# Mutating a nanobody against a PTS EIIB domain

The target was a PTS EIIB type-2 domain-containing protein from Mycoplasmatota.

Target sequence, possibly a single domain: MKIKCVCGSGLGSSLLLELNVKSVLEKLKINYDSVEHTNISSFDSFDVDLVIIGADVAPSLDFDKSKMVILTNILSKEELEIKLKKTLKIS

Starting nanobody, numbered sequentially: QVQLAESGGGLVQPGGSLRLSCSASGGSSLLIVEGWYRQAPGKQRELVASITPRVPGGTNYADSVKGRFTISRDNVEKRVYLEMNNLKPEDTAVYYCNAQSFADEYWGQGTQVTVSS

Backbone model:
Amino acid sequence: MKIKCVCGSGLGSSLLLELNVKSVLEKLKINYDSVEHTNISSFDSFDVDLVIIGADVAPSLDFDKSKMVILTNILSKEELEIKLKKTLKIS
Amino acid sequence: QVQLAESGGGLVQPGGSLRLSCSASGGSSLLIVEGWYRQAPGKQRELVASITPRVPGGTNYADSVKGRFTISRDNVEKRVYLEMNNLKPEDTAVYYCNAQSFADEYWGQGTQVTVSS
């Protein structure tokens, strides 16, 4: 499972989001192949299984919405965990 | 499109055992959850067991089958198994393989399991 993190606040916020995604996936013991951060202008959909993205930029991303986790607060691990579980169909 | 095929159904005596197998083919979609459902005549289709391959110990069972049924997955062959032990007449149903991707849900054609003396 290859994951990309995208936010509108620049590379610093995308890196923090990436670290939070890794932390939550590891807490939940979910196996993943990669988690990487990128800005929207450099985003490539090739071989991407899941995108974690801020609500401010999500409408601008051309990607399958069923494969997107859209966050209103990109720094909230609680929001991230809830929405990751829902998208990954984990109770 | 992912295609699911079940095998291993049949007629068995009470207390007997069967092993169901489900194979997935025909697609590149990432499967998130796989499992078995069953439907008895006049009843709604119910979850029997599910597996989330990316979560160690990511199995779930209906209360009626706990301790008797075991779900497992061969990740290399992309096969899901249901080992059914100590079968009861109440386990008589059509058993369906199910798989879920992010966007889609897939169903097998079903295999009949009949538990009768």

All structures and binding outcomes here are predictions, with no experimental measurements behind them.

## S101D and F102V

Relative to the starting template, S101D with F102V made the predicted interaction much weaker. In the binder's CDR3, Phe102 had packed against the target's Leu50, Lys67, Thr87 and Leu88, while Ser101 only grazed its Lys89. The variant had no reliable pose. Losing the large ring may have mattered, but neither mutation was isolated.

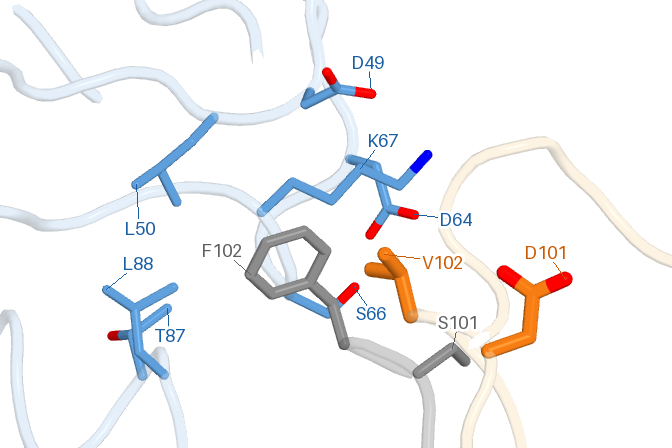
S101D and F102V laid onto the template's pose near target Leu50, Lys67 and Leu88, with old side chains gray, new ones orange and target residues blue. Throughout, dashed lines are the polar contacts of just the one model drawn; the text counts only contacts that most of the models share.

## I32L and T52N

For I32L with T52N, the prediction was an improvement. In CDR1, Leu32 kept isoleucine's packing against target Leu88 and Lys89. In CDR2, Thr52 had made no steady contact, whereas Asn52 brushed target Leu88, Lys89 and Ile90. The binder also gained packing of Val55 on Ile90 and Phe102 on Ser66. The credit could not be divided, and both mutations entered the template.

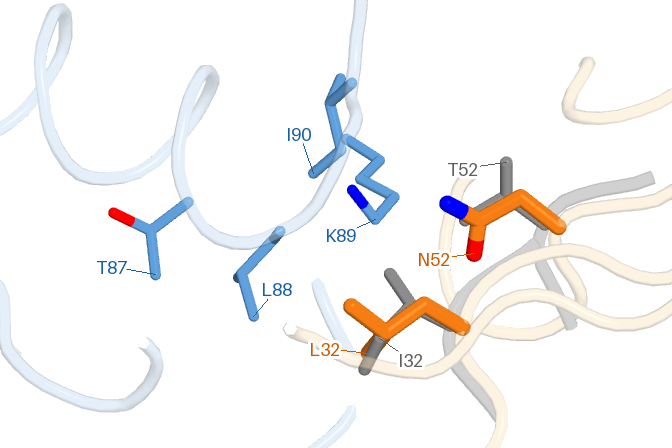
I32L and T52N beside target Leu88, Lys89 and Ile90.

## L30G and R54Q

With L30G and R54Q present, the binder's hold was predicted to loosen. Glycine, having no side chain, gave up the packing of CDR1's Leu30 against target Met1 and Asp49. In CDR2, Gln54 kept arginine's backbone-to-backbone hydrogen bond with target Asn31. Binder Gln100 lost its packing on target Lys89, although Phe102 gained a backbone hydrogen bond there.

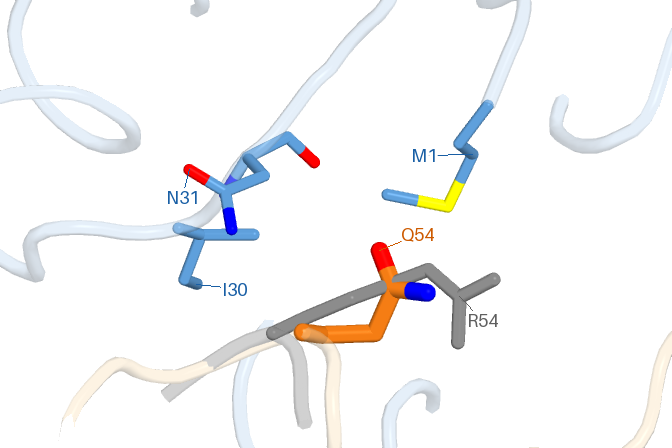
R54Q near target Met1, Ile30 and Asn31.

## R54V

Compared with the template, R54V left the predicted interaction about as strong. Val54 kept the backbone bond with target Asn31, which needs no particular side chain, and packed on target Ile30. Binder Asn52 gained a hydrogen bond to the target's Leu88 backbone, while binder Leu30 lost contact with Asp49. Arginine seemed dispensable in this template, but the mutation was not kept.

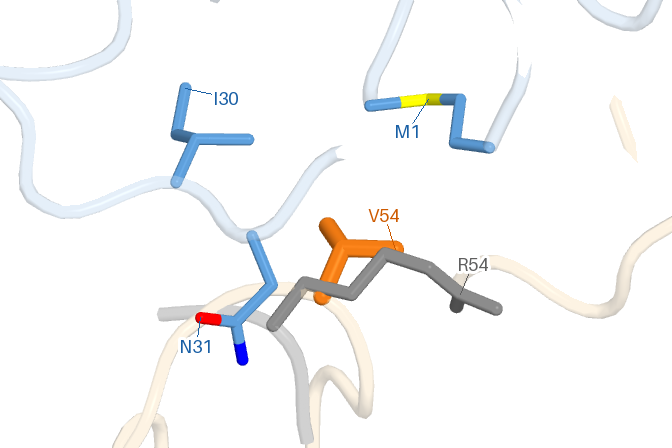
R54V near target Met1, Ile30 and Asn31.

## P53M and S101W

The forecast for P53M with S101W was a large setback. Binder Pro53 and Ser101 had only grazed target Asn31 and Lys89, respectively. With two bulkier side chains, no dependable pose emerged, so the cause remained uncertain.

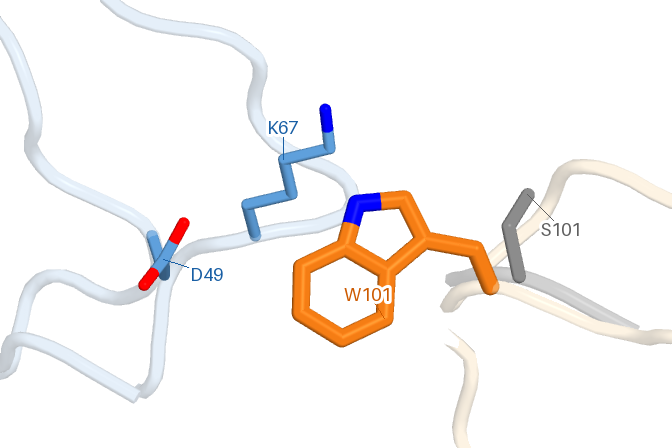
S101W near target Asp49 and Lys67.

## S101Q

Given S101Q alone, the modelled grip loosened sharply. Gln101 skimmed target Lys89 as serine had, and binder Phe102 even gained a backbone hydrogen bond to that lysine. The contacts did not explain the loss. Since aspartate and tryptophan had also appeared in poor variants, the loop may need a small residue here.

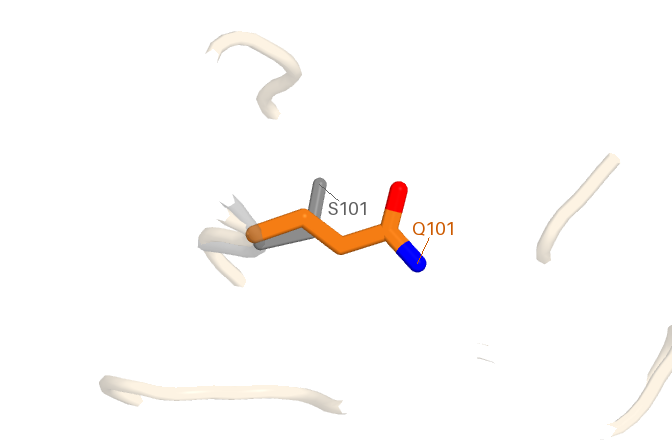
S101Q, with no target residue close enough to be drawn.

## L30H and A103L

Against the template, L30H with A103L made the computed interaction much weaker. Binder Leu30 had rested on target Met1 and Asp49, and CDR3's Ala103 had lightly met target Ser66. No trustworthy pose remained. Either the more polar histidine or the larger leucine could have been responsible.

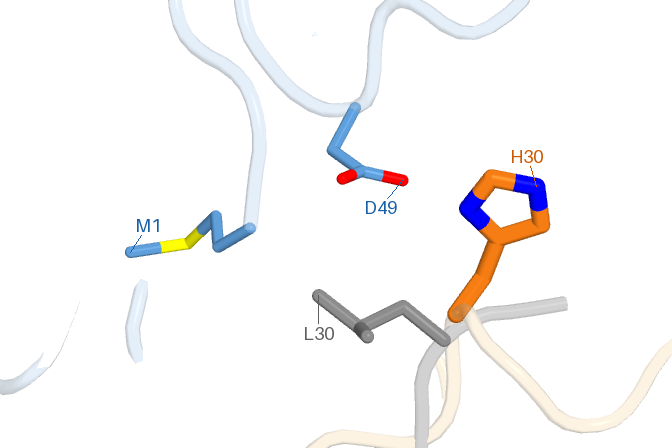
L30H beside target Met1 and Asp49.

## L32W and F102L

The predicted result of L32W with F102L was a severe setback, again without a convincing pose. Both binder residues had packed against target Leu88, a helix residue. Enlarging one while shrinking the other may have spoiled their shared fit.

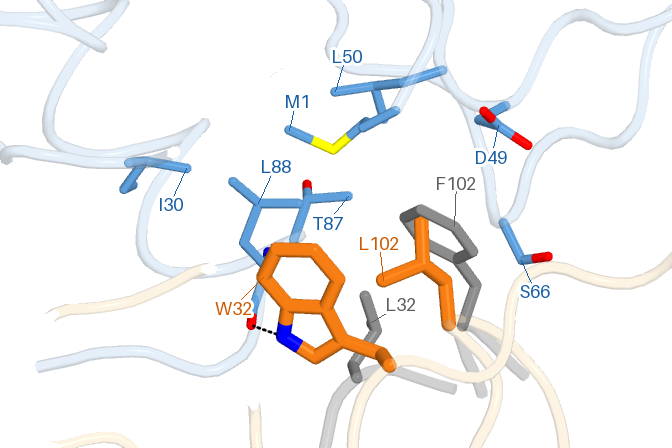
L32W and F102L near target Met1, Leu50, Thr87 and Leu88.

## R54A and F102V

With R54A and F102V in place, the hold was expected to loosen greatly, and the binder could not be placed reliably. Position 54 had already tolerated valine while keeping its backbone bond to target Asn31. Suspicion therefore fell on binder Val102, probably too short to cover the phenyl ring's patch, though alanine could not be cleared.

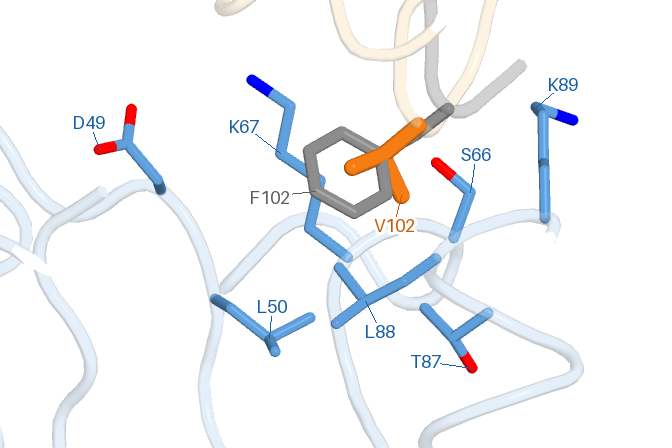
F102V near target Leu50, Ser66, Lys67, Thr87 and Leu88.

## A103M

Relative to the template, A103M made predicted binding far weaker. Met103 packed on target Ser66, which alanine had hardly reached, but binder Phe102 lost both Ser66 and Leu88. The longer side chain apparently made its own contact at its neighbor's expense.

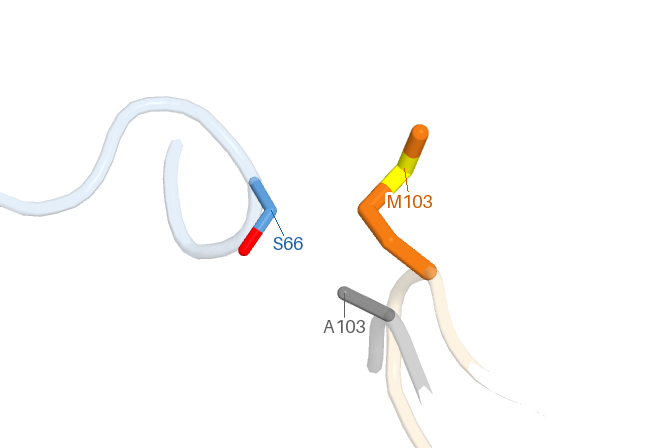
A103M beside target Ser66.

## P56G

For P56G, the prediction was a major setback. CDR2's Pro56 had packed on target Lys29, and the glycine variant had no credible pose. Proline restrains a backbone and glycine frees it, so the loop may have lost its shape along with the contact.

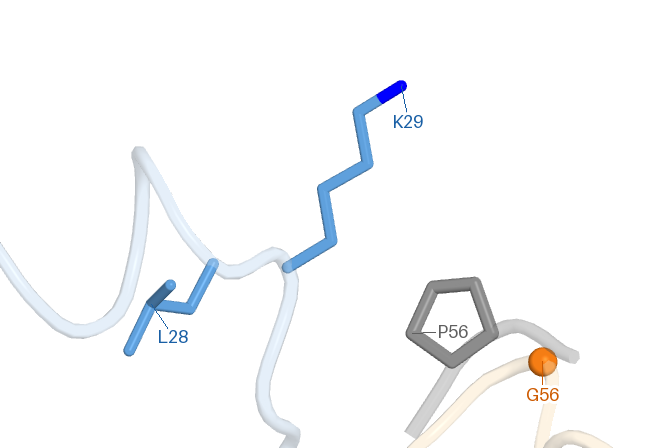
P56G laid onto the template's pose near target Leu28 and Lys29.

## P56L and F102L

Once P56L and F102L were introduced, the modelled hold slackened markedly. Binder Leu56 still packed on target Lys29, but Leu102 reached only Lys67 and Thr87, losing Leu50, Ser66 and Leu88. Hydrophobicity alone seemed a poor substitute for a broad ring, although losing proline's rigidity may also have contributed.

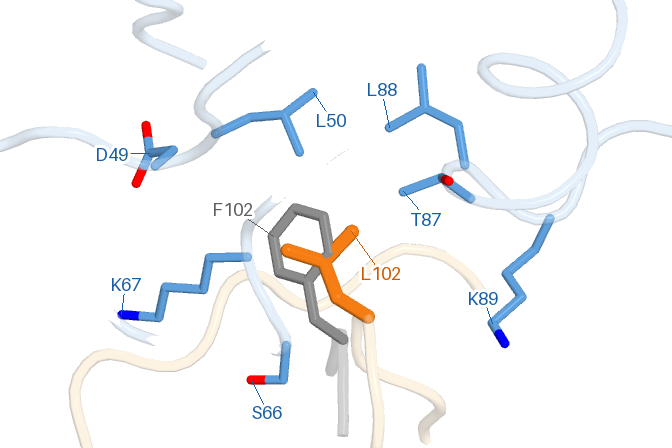
F102L near target Leu50, Ser66, Lys67, Thr87 and Leu88.

## V55T

Compared with the template, V55T made the predicted interaction neither stronger nor weaker. Binder Thr55 packed on target Ile90 as valine had. The two side chains share a branched shape, which apparently mattered more than the added hydroxyl. The template kept valine.

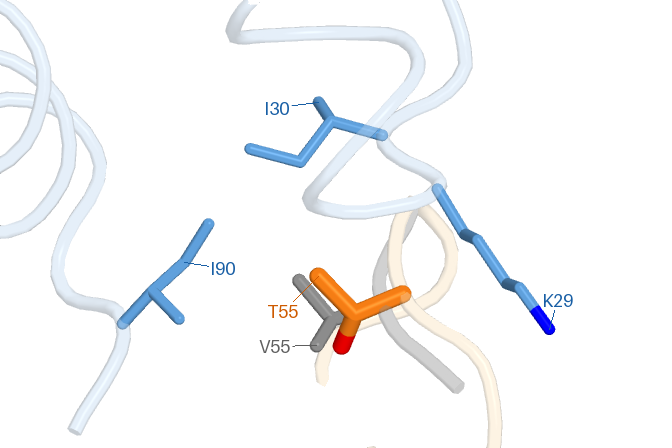
V55T near target Lys29, Ile30 and Ile90.

## P53L

The computed verdict on P53L was a large improvement. Where proline had grazed target Asn31, the backbone of Leu53 hydrogen-bonded to it. Binder Arg54 added another backbone bond to Asn31, and Asn52 bonded to the backbones of target Leu88 and Lys89.

Proline lacks a backbone NH, so replacing it plausibly supplied a donor and let CDR2 settle. Methionine would have supplied one too, but had been tested only alongside S101W. P53L joined the template.

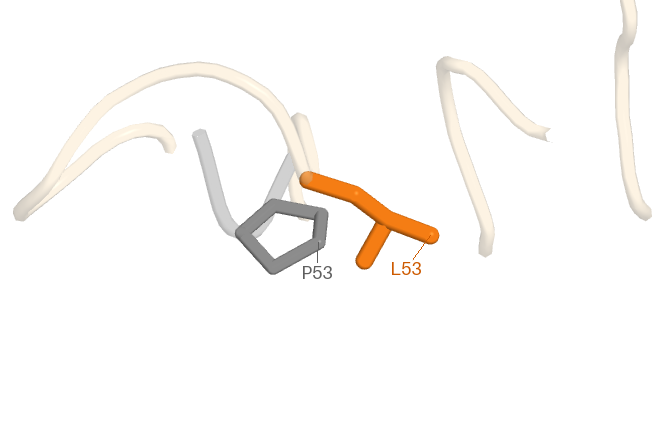
P53L, with no target residue close enough to be drawn.

## R54L

With R54L, the predicted hold on the target loosened. In the new template, Arg54 packed on target Met1 and bonded to Asn31 through both backbone and side chain. Leu54 packed on Met1 and Leu88 but kept only the backbone-to-backbone bond. Binder Leu53 also lost its bond to Asn31, and Pro56 left Lys29. Arginine thus appeared to matter more here than when valine was tried, perhaps because it now supported a hydrogen-bond network.

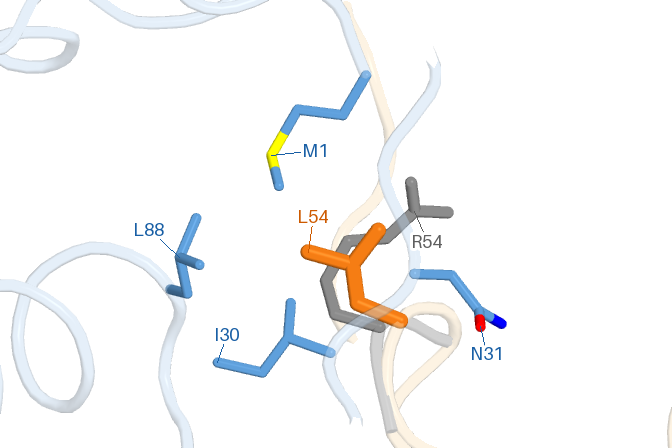
R54L near target Met1, Ile30, Asn31 and Leu88.

## N52Y

Against the template, N52Y made the modelled interaction much weaker. Tyr52 traded asparagine's bonds to the target's Leu88 and Lys89 backbones for packing on Ile90 and bonds to Ser91. Binder Pro56 and Phe102 gained contacts, but Leu53 and Arg54 lost bonds to target Asn31. The bulky ring probably shifted CDR2 away from the position a short amide allowed.

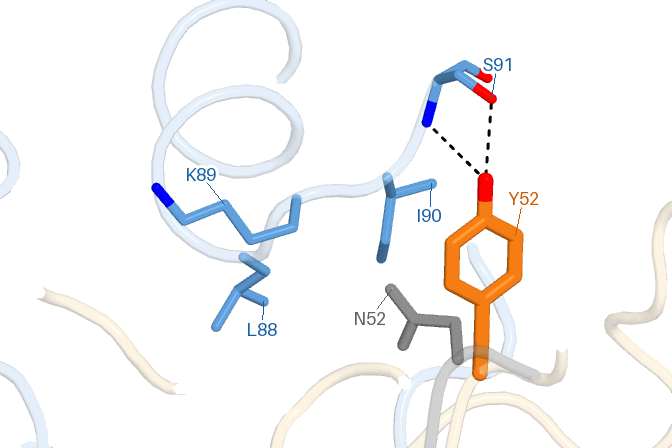
N52Y beside target Leu88, Lys89, Ile90 and Ser91.

## V55W and F102N

The forecast for V55W with F102N was a steep setback. Binder Trp55 kept valine's contact with target Ile90, lost Ile30 and bonded to the Leu28 backbone. Asn102 exchanged all the ring's packing for a hydrogen bond to the target's Ser66 backbone. Binder Leu53 and Arg54 also lost bonds to Asn31, and Arg54 left Met1. The new polar contacts seemingly could not repay these losses.

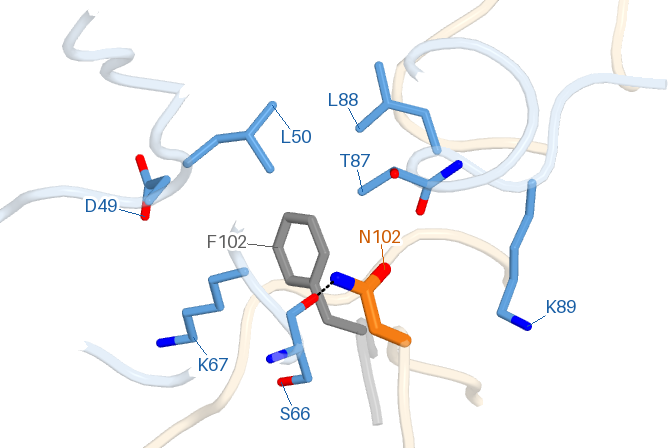
F102N near target Leu50, Ser66, Lys67, Thr87 and Leu88.

## L30F

With L30F present, the binder's grip was predicted to loosen. Phe30 packed on target Met1 and Asp49 just as leucine had. However, binder Arg54 lost Met1, and both it and Leu53 lost a backbone bond to target Asn31. The larger ring may have disturbed CDR2 around their shared partner, Met1.

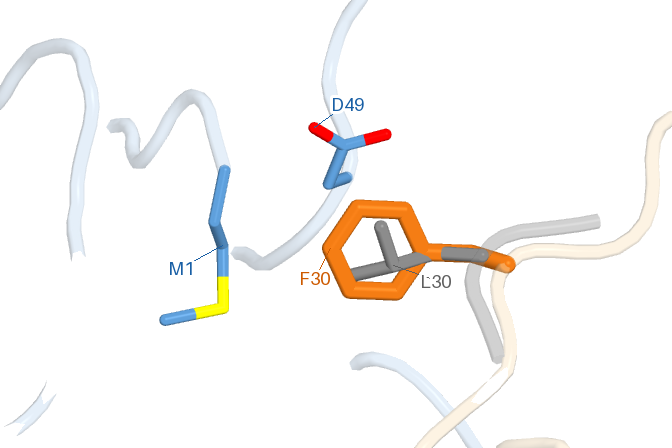
L30F beside target Met1 and Asp49.

## What the predictions favor

The best design carried I32L, T52N and P53L. It had a confidently modelled interface and was predicted to bind far better than the starting nanobody.

Its sequence: QVQLAESGGGLVQPGGSLRLSCSASGGSSLLLVEGWYRQAPGKQRELVASINLRVPGGTNYADSVKGRFTISRDNVEKRVYLEMNNLKPEDTAVYYCNAQSFADEYWGQGTQVTVSS

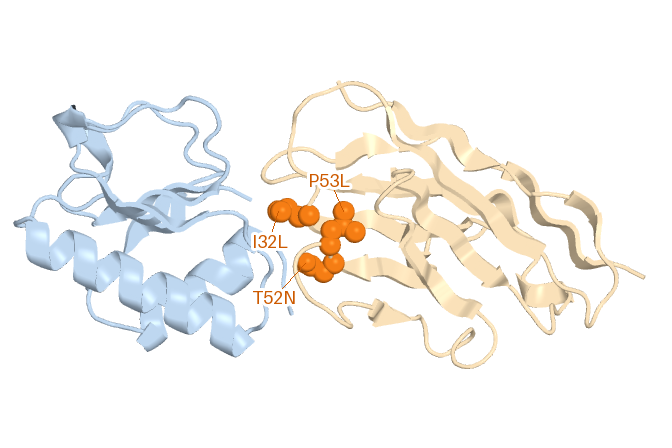
The whole final complex, with the target pale blue, the binder pale orange and side chains that differ from the start as orange spheres.

The predictions favor a broad aromatic side chain at binder position 102, covering target Leu50, Ser66, Lys67, Thr87 and Leu88. Every variant lacking Phe102 fared much worse, though each carried a second mutation. Small neighbors, Ser101 and Ala103, suited it best.

In CDR2, they favor hydrogen bonds to target Asn31 and to the Leu88 and Lys89 backbones, made by a short amide at 52, leucine in place of proline at 53 and arginine at 54. A compact branched residue at 55 suits target Ile90, and proline at 56 suits Lys29. In CDR1, leucines at 30 and 32 cover the target's Met1, Asp49, Leu88 and Lys89, with binder Val33 and Gln100 also resting on that lysine.

The changes to avoid are extra bulk at 30, 52, 101 or 103, glycine at 56, and new contacts gained at the cost of Phe102's packing or the bonds around target Asn31.